# A helical minibinder against a STAS/SEC14 domain-containing protein

The surface covered by the binder was a largely hydrophobic stretch of helices and adjoining loops, with charged side chains along its edges. It belonged to a STAS/SEC14 domain-containing protein from *Celeribacter baekdonensis*, and the sequence used may represent a single domain. All structures and binding effects described here were predicted, not measured.

Target sequence: MIRIDTLNDTALAVTLEGNITSDDIKVVETALEPMLQRPAPYGLMVDLTGFSDFTAGALFEDFRYEMSLIRRWNEFHHMSIVTDRNWVGTWVGMIQPLFPKIEIKLFGPDQRAEARAFAASVTSAPVT

Starting binder, 92 residues: GKKISKEKLEKIIYIIKDKGNEFLKKVRKDLKGGSDPEVEAALSDFAATQKELVERLKNNPTEETAEEVIEKFLEAAFLLGRLVLRFQAKNQ

The predicted pose of the binder on its target:
């Protein structure tokens, strides 16, 4: 199951729960479409704390579509990842140099407010 | 297609080979004594993918090939990473 929260015009929060199906991937695709019609850059929060696995359909048949979005990943300048698992940091450290325009930050499950704020801050820095 | 710079070529190869090997080493260490056939197949597949992607990019160092190689590497890394997550959950 995937839950979507719109943070602002250029930022979304995506929460993954349990096993993720091809239909769940379509929920993300549909939610992203209006945002991607706006000028870059964008922000994204991905919450992995409840994530278990992907179904075979979600991994192999829909992955090519998700790879078309990967060419646009450099348009996502702020990415926050909510997780309690250390291997995610290892994975992020490996792939981060491939995407120098993307600032990726890891947050614990008790830091969701900070994770949302980081993703949402891609287009604005309030000045007082 | 447009050829990538030597610097970009070397950077992508470094990530796939060296960072990929560090990731493999950590997965093997974290799964400790793993004789699970699914894990061993995934480790073998990741290593084979690293080798093939490096050769593919060296043989045709274009922007299009670099994008394809990066996509395939991310897929391979993700598939392996999800097994780590599954095994760590079962060991808790």
């Amino acid at each position: 199951m995937i839950r979507i929260d719109t943070l602002n015009d250029t930022a979304l929060a995506v929460t993954l729960e349990g096993n993720i199906t091809s239909d769940d991937i379509k929920v993300v695709e549909t939610a992203l479409e209006p945002m991607l019609q706006r000028p870059a850059p964008y922000g994204l929060m991905v919450d992995l704390t409840g994530f278990s696995d992907f179904t075979a359909g979600a991994l192999f048949e829909d992955f090519r579509y998700e790879m078309s979005l990967i060419r646009r990943w450099n348009e996502f300048h702020h990415m926050s990842i909510v997780t309690d698992r250390n291997w995610v940091g290892t994975w992020v450290g490996m792939i981060q140099p491939l995407f120098p325009k993307i600032e990726i930050k890891l947050f614990g499950p008790d830091q969701r407010a900070e994770a949302r704020a980081f993703a949402a801050s891609v287009t604005s820095a309030p000045v007082t | 297609g447009k050829k990538i710079s030597k610097e970009k070529l070397e950077k992508i190869i470094y990530i796939i080979k060296d960072k990929g090997n560090e990731f493999l080493k950590k997965v093997r260490k974290d799964l400790k004594g793993g004789s699970d056939p699914e894990v061993e197949a995934a480790l073998s597949d990741f290593a084979a993918t690293q080798k093939e992607l490096v050769e593919r990019l060296k043989n045709n160092p274009t922007e299009e090939t670099a994008e394809e190689v990066i996509e395939k590497f991310l897929e391979a890394a993700f598939l392996l990473g999800r097994l780590v997550l599954r095994f760590q959950a079962k060991n808790q």

Helix 1 of the binder lay along target residues T90, W91, M94, P97 and L98. Helix 3 ran from target L98, F99 and I70, past W91 and W87, to the loop bearing F51, D53 and F54. Each mutant was made from the incumbent, the best design up to that point, and ranked against it. Changes are always written with binder residue numbers.

## 1. V27->I

The V27->I mutant ranked higher than the starting design and became the incumbent. Valine at this helix 1 position had made no lasting contact with the target, whereas isoleucine reached target W87. The extra methylene probably helped by bringing hydrophobic surface up to the indole ring. On helix 3, binder L74 gained a backbone hydrogen bond to target W91, and binder F78 met target F51.

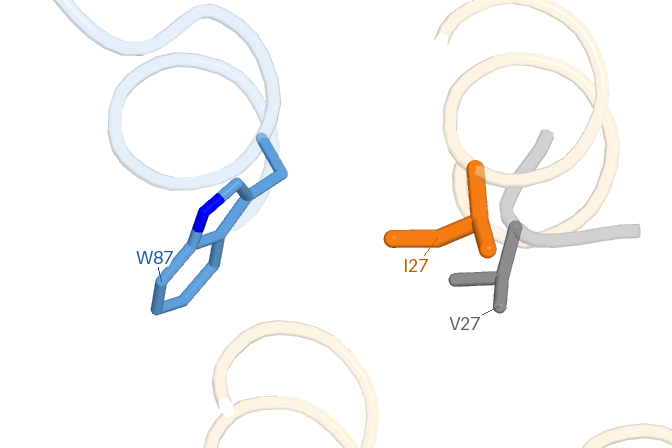
V27->I beside target W87, with the old side chain in gray, the new one in orange and target residues in blue. In every panel, a dashed line is a polar contact in that particular model; only those that persist from model to model count as bonds in the text.

## 2. F23->D

With F23->D, the design ranked higher again, and the change was kept. The phenylalanine on helix 1 had touched target W87, T90, W91 and M94; aspartate retained only T90 and M94. The pose shifted, with binder K19 forming a hydrogen bond to the backbone of target G93 and binder K11 leaving target P97. Giving up an aromatic ring on a hydrophobic surface is usually costly, but here the smaller residue may have let the helix settle more favorably.

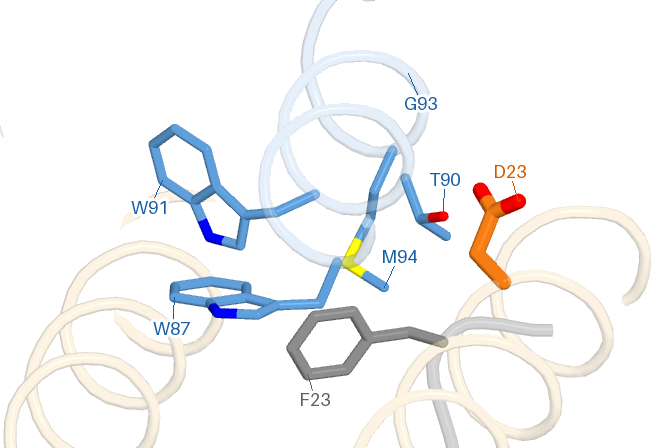
F23->D with target W87, T90, W91, G93 and M94.

## 3. V84->M

V84->M left the ranking about where it was, so the incumbent stayed. Both side chains rested against target W87 from helix 3, and binder L31 also reached that ring in the mutant. The longer methionine found no new partner, which suggested that valine already supplied what this position could offer.

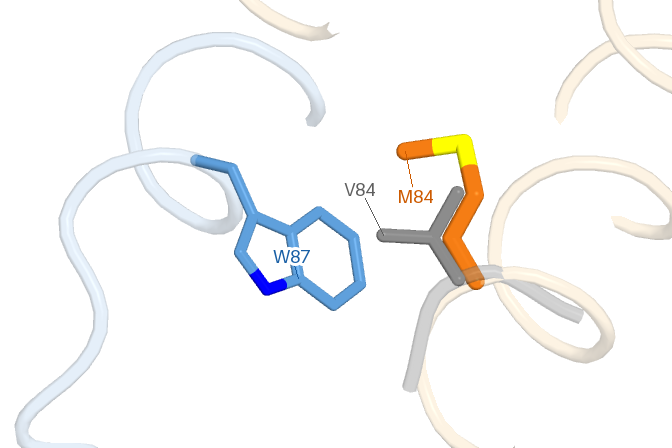
V84->M next to target W87.

## 4. F73->L + R82->K

The double mutant F73->L + R82->K ranked higher and took over as the incumbent. Both positions lay on helix 3. Phenylalanine 73 had contacted target M94 and L98, while leucine only grazed L98. Lysine 82 preserved the arginine's salt bridges to target D62 and E66 and its contacts with F54 and L59, and also lay against D62. Either basic residue suited this site, offering an aliphatic stem to the hydrophobic residues and a positive tip to the acids. Binder E75 and F78 both gained contact with target I70. Neither change was tested alone, so the credit could not be divided.

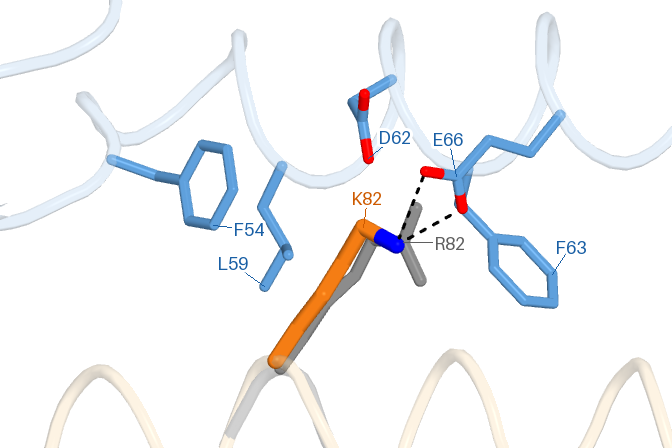
R82->K among target F54, L59, D62, F63 and E66.

## 5. D23->L + A89->R

D23->L + A89->R ranked lower, and both changes were dropped. Leucine 23 regained contact with target W91, but the hydrogen bond from binder K19 to target G93 disappeared. On helix 3, arginine 89 kept the alanine's contacts with target F51 and S52 and added hydrogen bonds to the backbone of T49 and F51. It also brought a positive charge close to target R85. That repulsion could have been responsible, as could the return of a bulky hydrophobic residue to position 23.

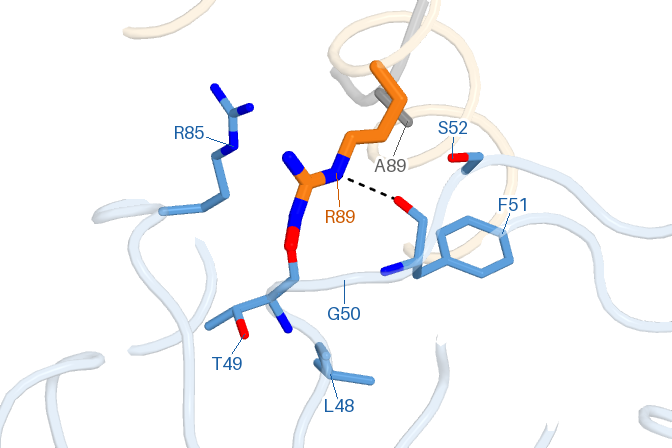
A89->R near target L48, T49, G50, F51, S52 and R85.

## 6. E71->L + G81->T

Combining E71->L + G81->T gave a mutant that ranked far lower and was discarded. Leucine 71 touched target I70, R71 and F99 but could not replace the glutamate's salt bridge to R71. Glycine 81, further along helix 3, had only brushed target W87 and W91; threonine pressed against W87 and formed a hydrogen bond to W91. Meanwhile, binder L74 lost target I95 and binder L79 lost target F63. The missing ion pair, crowding beside the tryptophans, or both may have outweighed the new contacts.

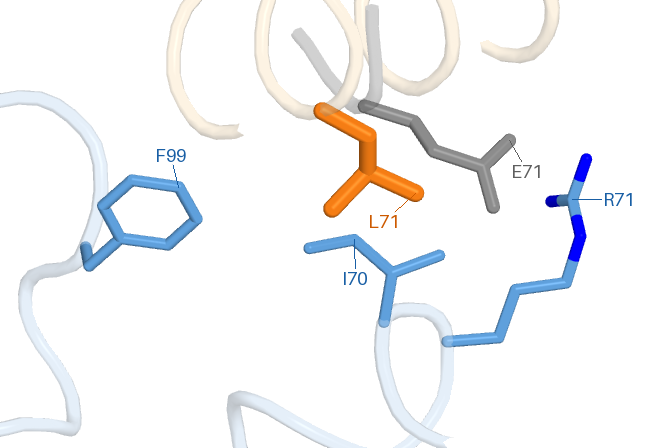
E71->L with target I70, R71 and F99.

## 7. L83->V

L83->V ranked higher, and valine was carried forward. The leucine on helix 3 had been in marginal contact with target L59, and valine had no consistent target partner. Elsewhere, binder L85 gained target L48, while binder I27 lost target W91. A small adjustment of the helix was possible, but these contacts did not clearly explain the gain.

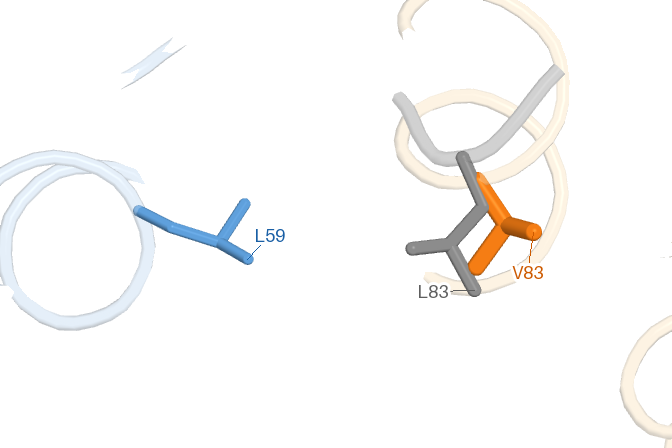
L83->V shown with target L59.

## 8. D30->N + L74->M

A far lower rank followed D30->N + L74->M, and the incumbent was retained. Aspartate 30 on helix 1 had rested on target W87, whereas asparagine only skimmed N86, W87 and T90. On helix 3, methionine 74 kept the leucine's contacts with target W73, I95 and F99 but lost I70. Binder A77 also lost its packing against target W91, and binder F78 parted from target I70. Branched leucine may have fitted this hydrophobic hollow better than flexible methionine, although the change at position 30 could also have contributed.

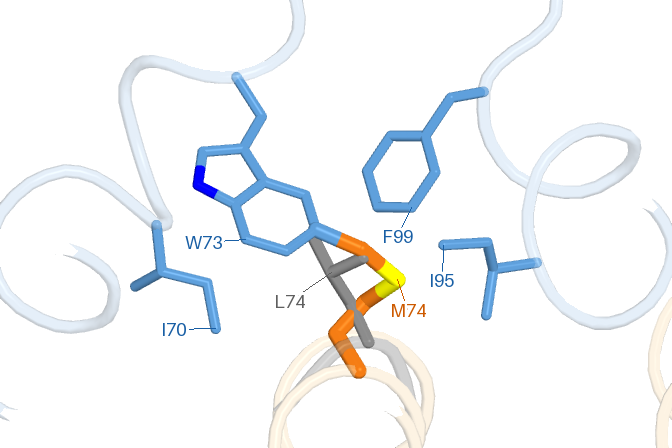
L74->M among target I70, W73, I95 and F99.

## 9. L85->F

The single change L85->F ranked far lower and was not kept. Leucine had sat among target L48, F51 and W87, and phenylalanine touched all of these as well as R85. However, binder R86 lost target F51, and the distant salt bridge between binder E71 and target R71 broke. The ring was probably too large for the pocket and disturbed the seating of helix 3.

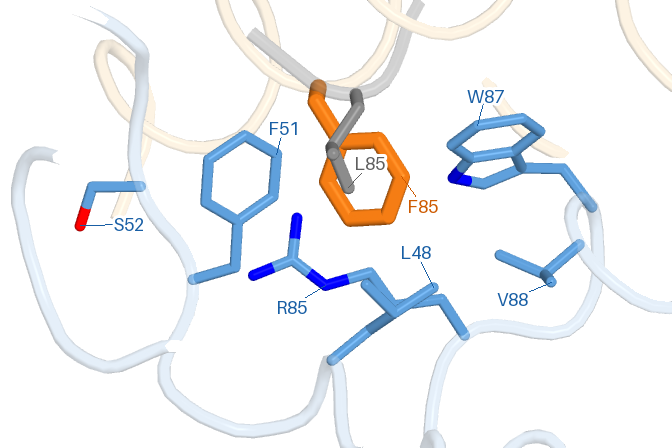
L85->F with target L48, F51, S52, R85, W87 and V88.

## 10. R86->M

R86->M ranked lower, so arginine remained. Methionine reproduced the arginine's contacts with target F51, F54 and L59 but could not form its salt bridge to D53. Several distant contacts also shifted. Because the local hydrophobic contacts survived, the loss of charge pairing was the likeliest cause.

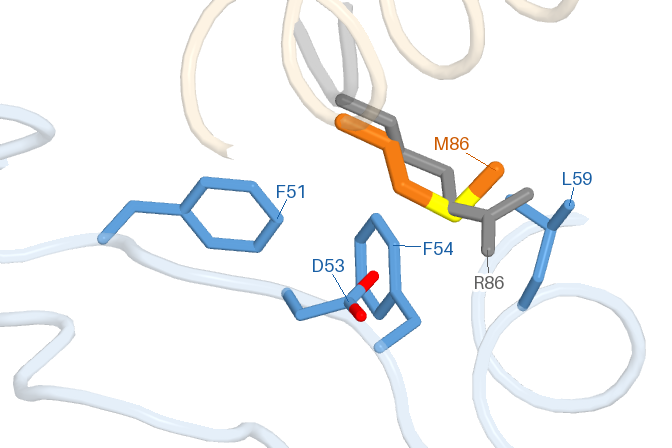
R86->M beside target F51, D53, F54 and L59.

## 11. L79->T + Q88->E

The pair L79->T + Q88->E ranked about level with the incumbent and was not adopted. Threonine 79 gave up the leucine's contact with target F63. Glutamate 88, also on helix 3, kept the glutamine's packing and hydrogen bond with target W87 and formed a salt bridge to R85. Binder F78 lost target M67 and I70. Gains and losses may have cancelled, or the new ion pair may have been worth little.

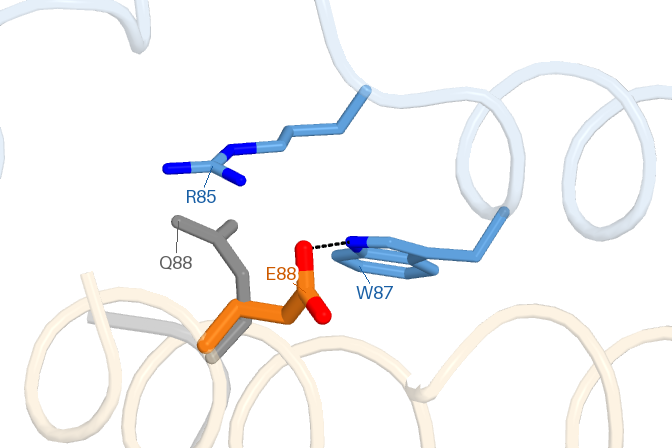
Q88->E with target R85 and W87.

## 12. F78->W

F78->W ranked far lower, and phenylalanine stayed. From the middle of helix 3, it had contacted target E66, M67, I70, W73 and W91. Tryptophan lay instead against D62, F63, E66 and M67, with hydrogen bonds to D62 and E66, and binder A77 lost its packing against target W91. The larger ring apparently could not occupy the same hydrophobic pocket, and its new polar contacts seemed a poor exchange.

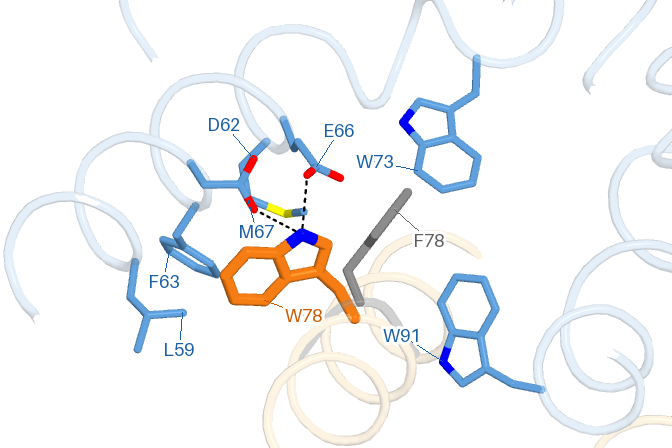
F78->W among target L59, D62, F63, E66, M67, W73 and W91.

## 13. I12->L

The ranking was essentially unchanged by I12->L, and the incumbent stood. Both isomers made only glancing contact with target L98 from helix 1. At the fringe of the interface, moving a methyl branch evidently mattered little.

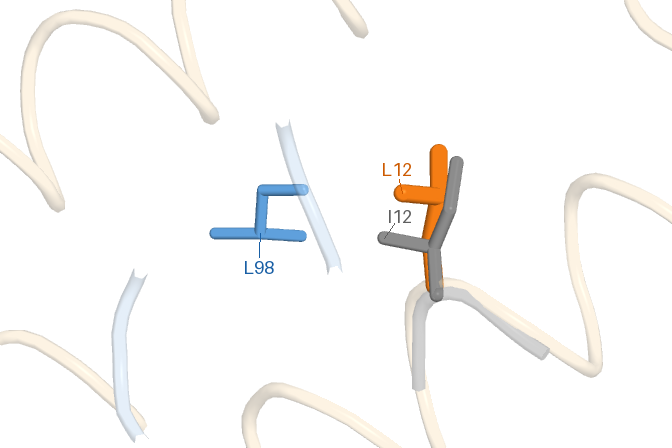
I12->L near target L98.

## 14. A77->G + L85->P

A77->G + L85->P ranked far lower and was set aside. The mutant could not be placed reliably on the target, so its contacts could not be interpreted. In the incumbent, alanine 77 had lain against target W91 and made a backbone hydrogen bond to it, while leucine 85 had occupied the pocket at target L48, F51 and W87. Glycine makes a helix more flexible, and proline lacks the amide hydrogen needed for helical hydrogen bonding. Either could have undermined helix 3, besides altering its packing.

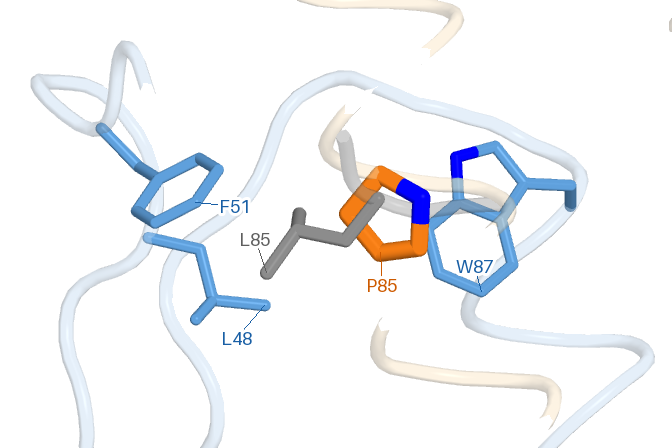
L85->P with target L48, F51 and W87, the mutant overlaid on the earlier design's pose.

## 15. A77->S + R86->M

The mutant carrying A77->S + R86->M ranked far lower, leaving the incumbent in place. Serine 77 kept the backbone hydrogen bond to target W91 but lost the alanine's packing against it. Methionine 86 again lacked the salt bridge to target D53, and this time also lost F51. Since R86->M alone had cost less, serine probably added to the penalty, perhaps because a hydroxyl suited the indole less well than a plain methyl group.

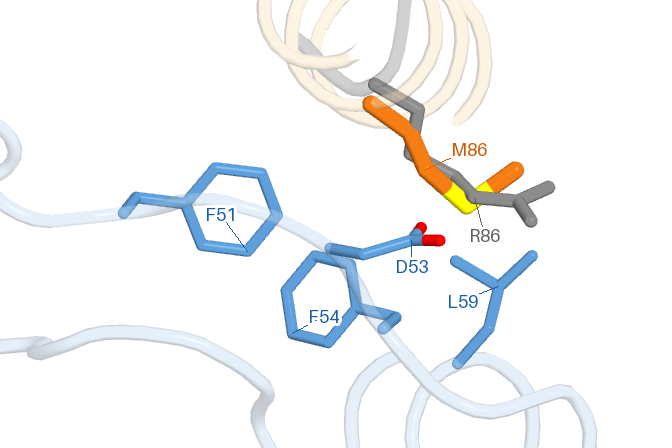
R86->M with target F51, D53, F54 and L59.

## 16. A77->P

On its own, A77->P ranked far lower and was rejected. Proline retained the backbone hydrogen bond to target W91, but packed against I95 in place of W91. Binder I15 and I70 both lost target L98. Strain in the middle of helix 3 was a plausible cause, together with loss of the alanine's fit against the tryptophan.

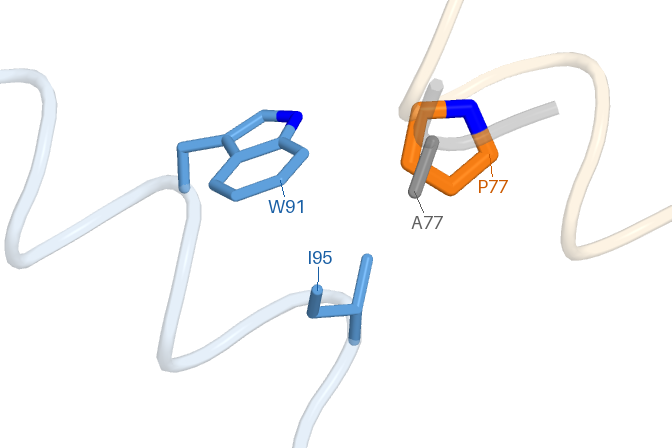
A77->P between target W91 and I95.

## 17. L79->A

L79->A ranked neither appreciably higher nor lower, so leucine was retained. Alanine no longer reached target F63, and the contacts of binder F78 with target M67 and binder K82 with target L59 also lapsed. Together with the earlier threonine mutant, this suggested that the contact with F63 was dispensable.

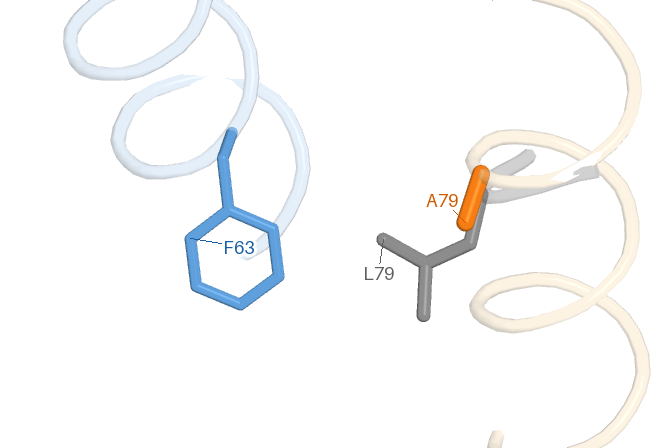
L79->A beside target F63.

## The resulting design

The best design overall was mutant 7, which carried F23->D + V27->I + F73->L + R82->K + L83->V. It ranked far higher than the starting design, and its interface was predicted with confidence.

Final binder: GKKISKEKLEKIIYIIKDKGNEDLKKIRKDLKGGSDPEVEAALSDFAATQKELVERLKNNPTEETAEEVIEKLLEAAFLLGKVVLRFQAKNQ

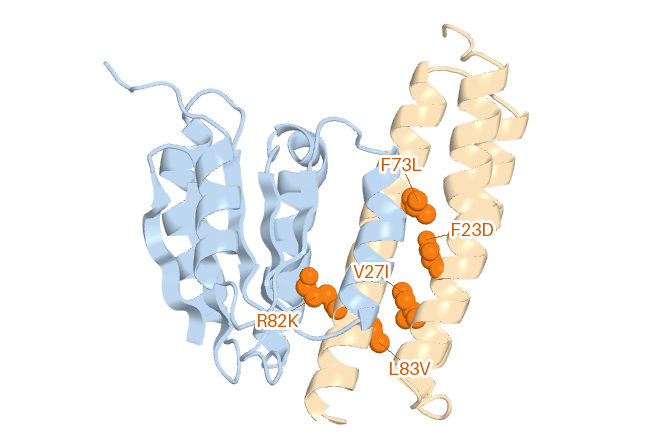
The whole final complex, with the target in pale blue, the binder in pale orange and side chains that differ from the start as orange spheres.

## What the predictions favored

The predictions favored closely fitted hydrophobic residues along binder helix 3. The clearest preferences were for alanine at 77 against target W91, phenylalanine at 78 among target M67, I70, W73 and W91, and leucine at 85 among target L48, F51 and W87. Leucine at 74, against target I70, W73, I95 and F99, also appeared important, although it was changed only as part of a pair.

Around this core, they favored complementary charges. Binder position 86 did better with arginine to meet target D53, and the best design paired lysine at 82 with target D62 and E66, and glutamate at 71 with target R71. Only position 86 was tested in isolation. On helix 1, isoleucine was preferred to valine at 27, and the small, polar aspartate to phenylalanine at 23. Valine was preferred at 83 for reasons that remained unclear, while positions 12, 79, 84 and 88 tolerated the changes tried.

The predictions argued against larger rings at binder positions 78 and 85, replacing alanine 77, putting proline into helix 3 and removing the charge at 86. With less certainty, they also disfavored bulk at 81 and a positive charge near target R85. New contacts alone did not ensure stronger predicted binding; the models favored side chains that fitted the available space and left the helix well seated.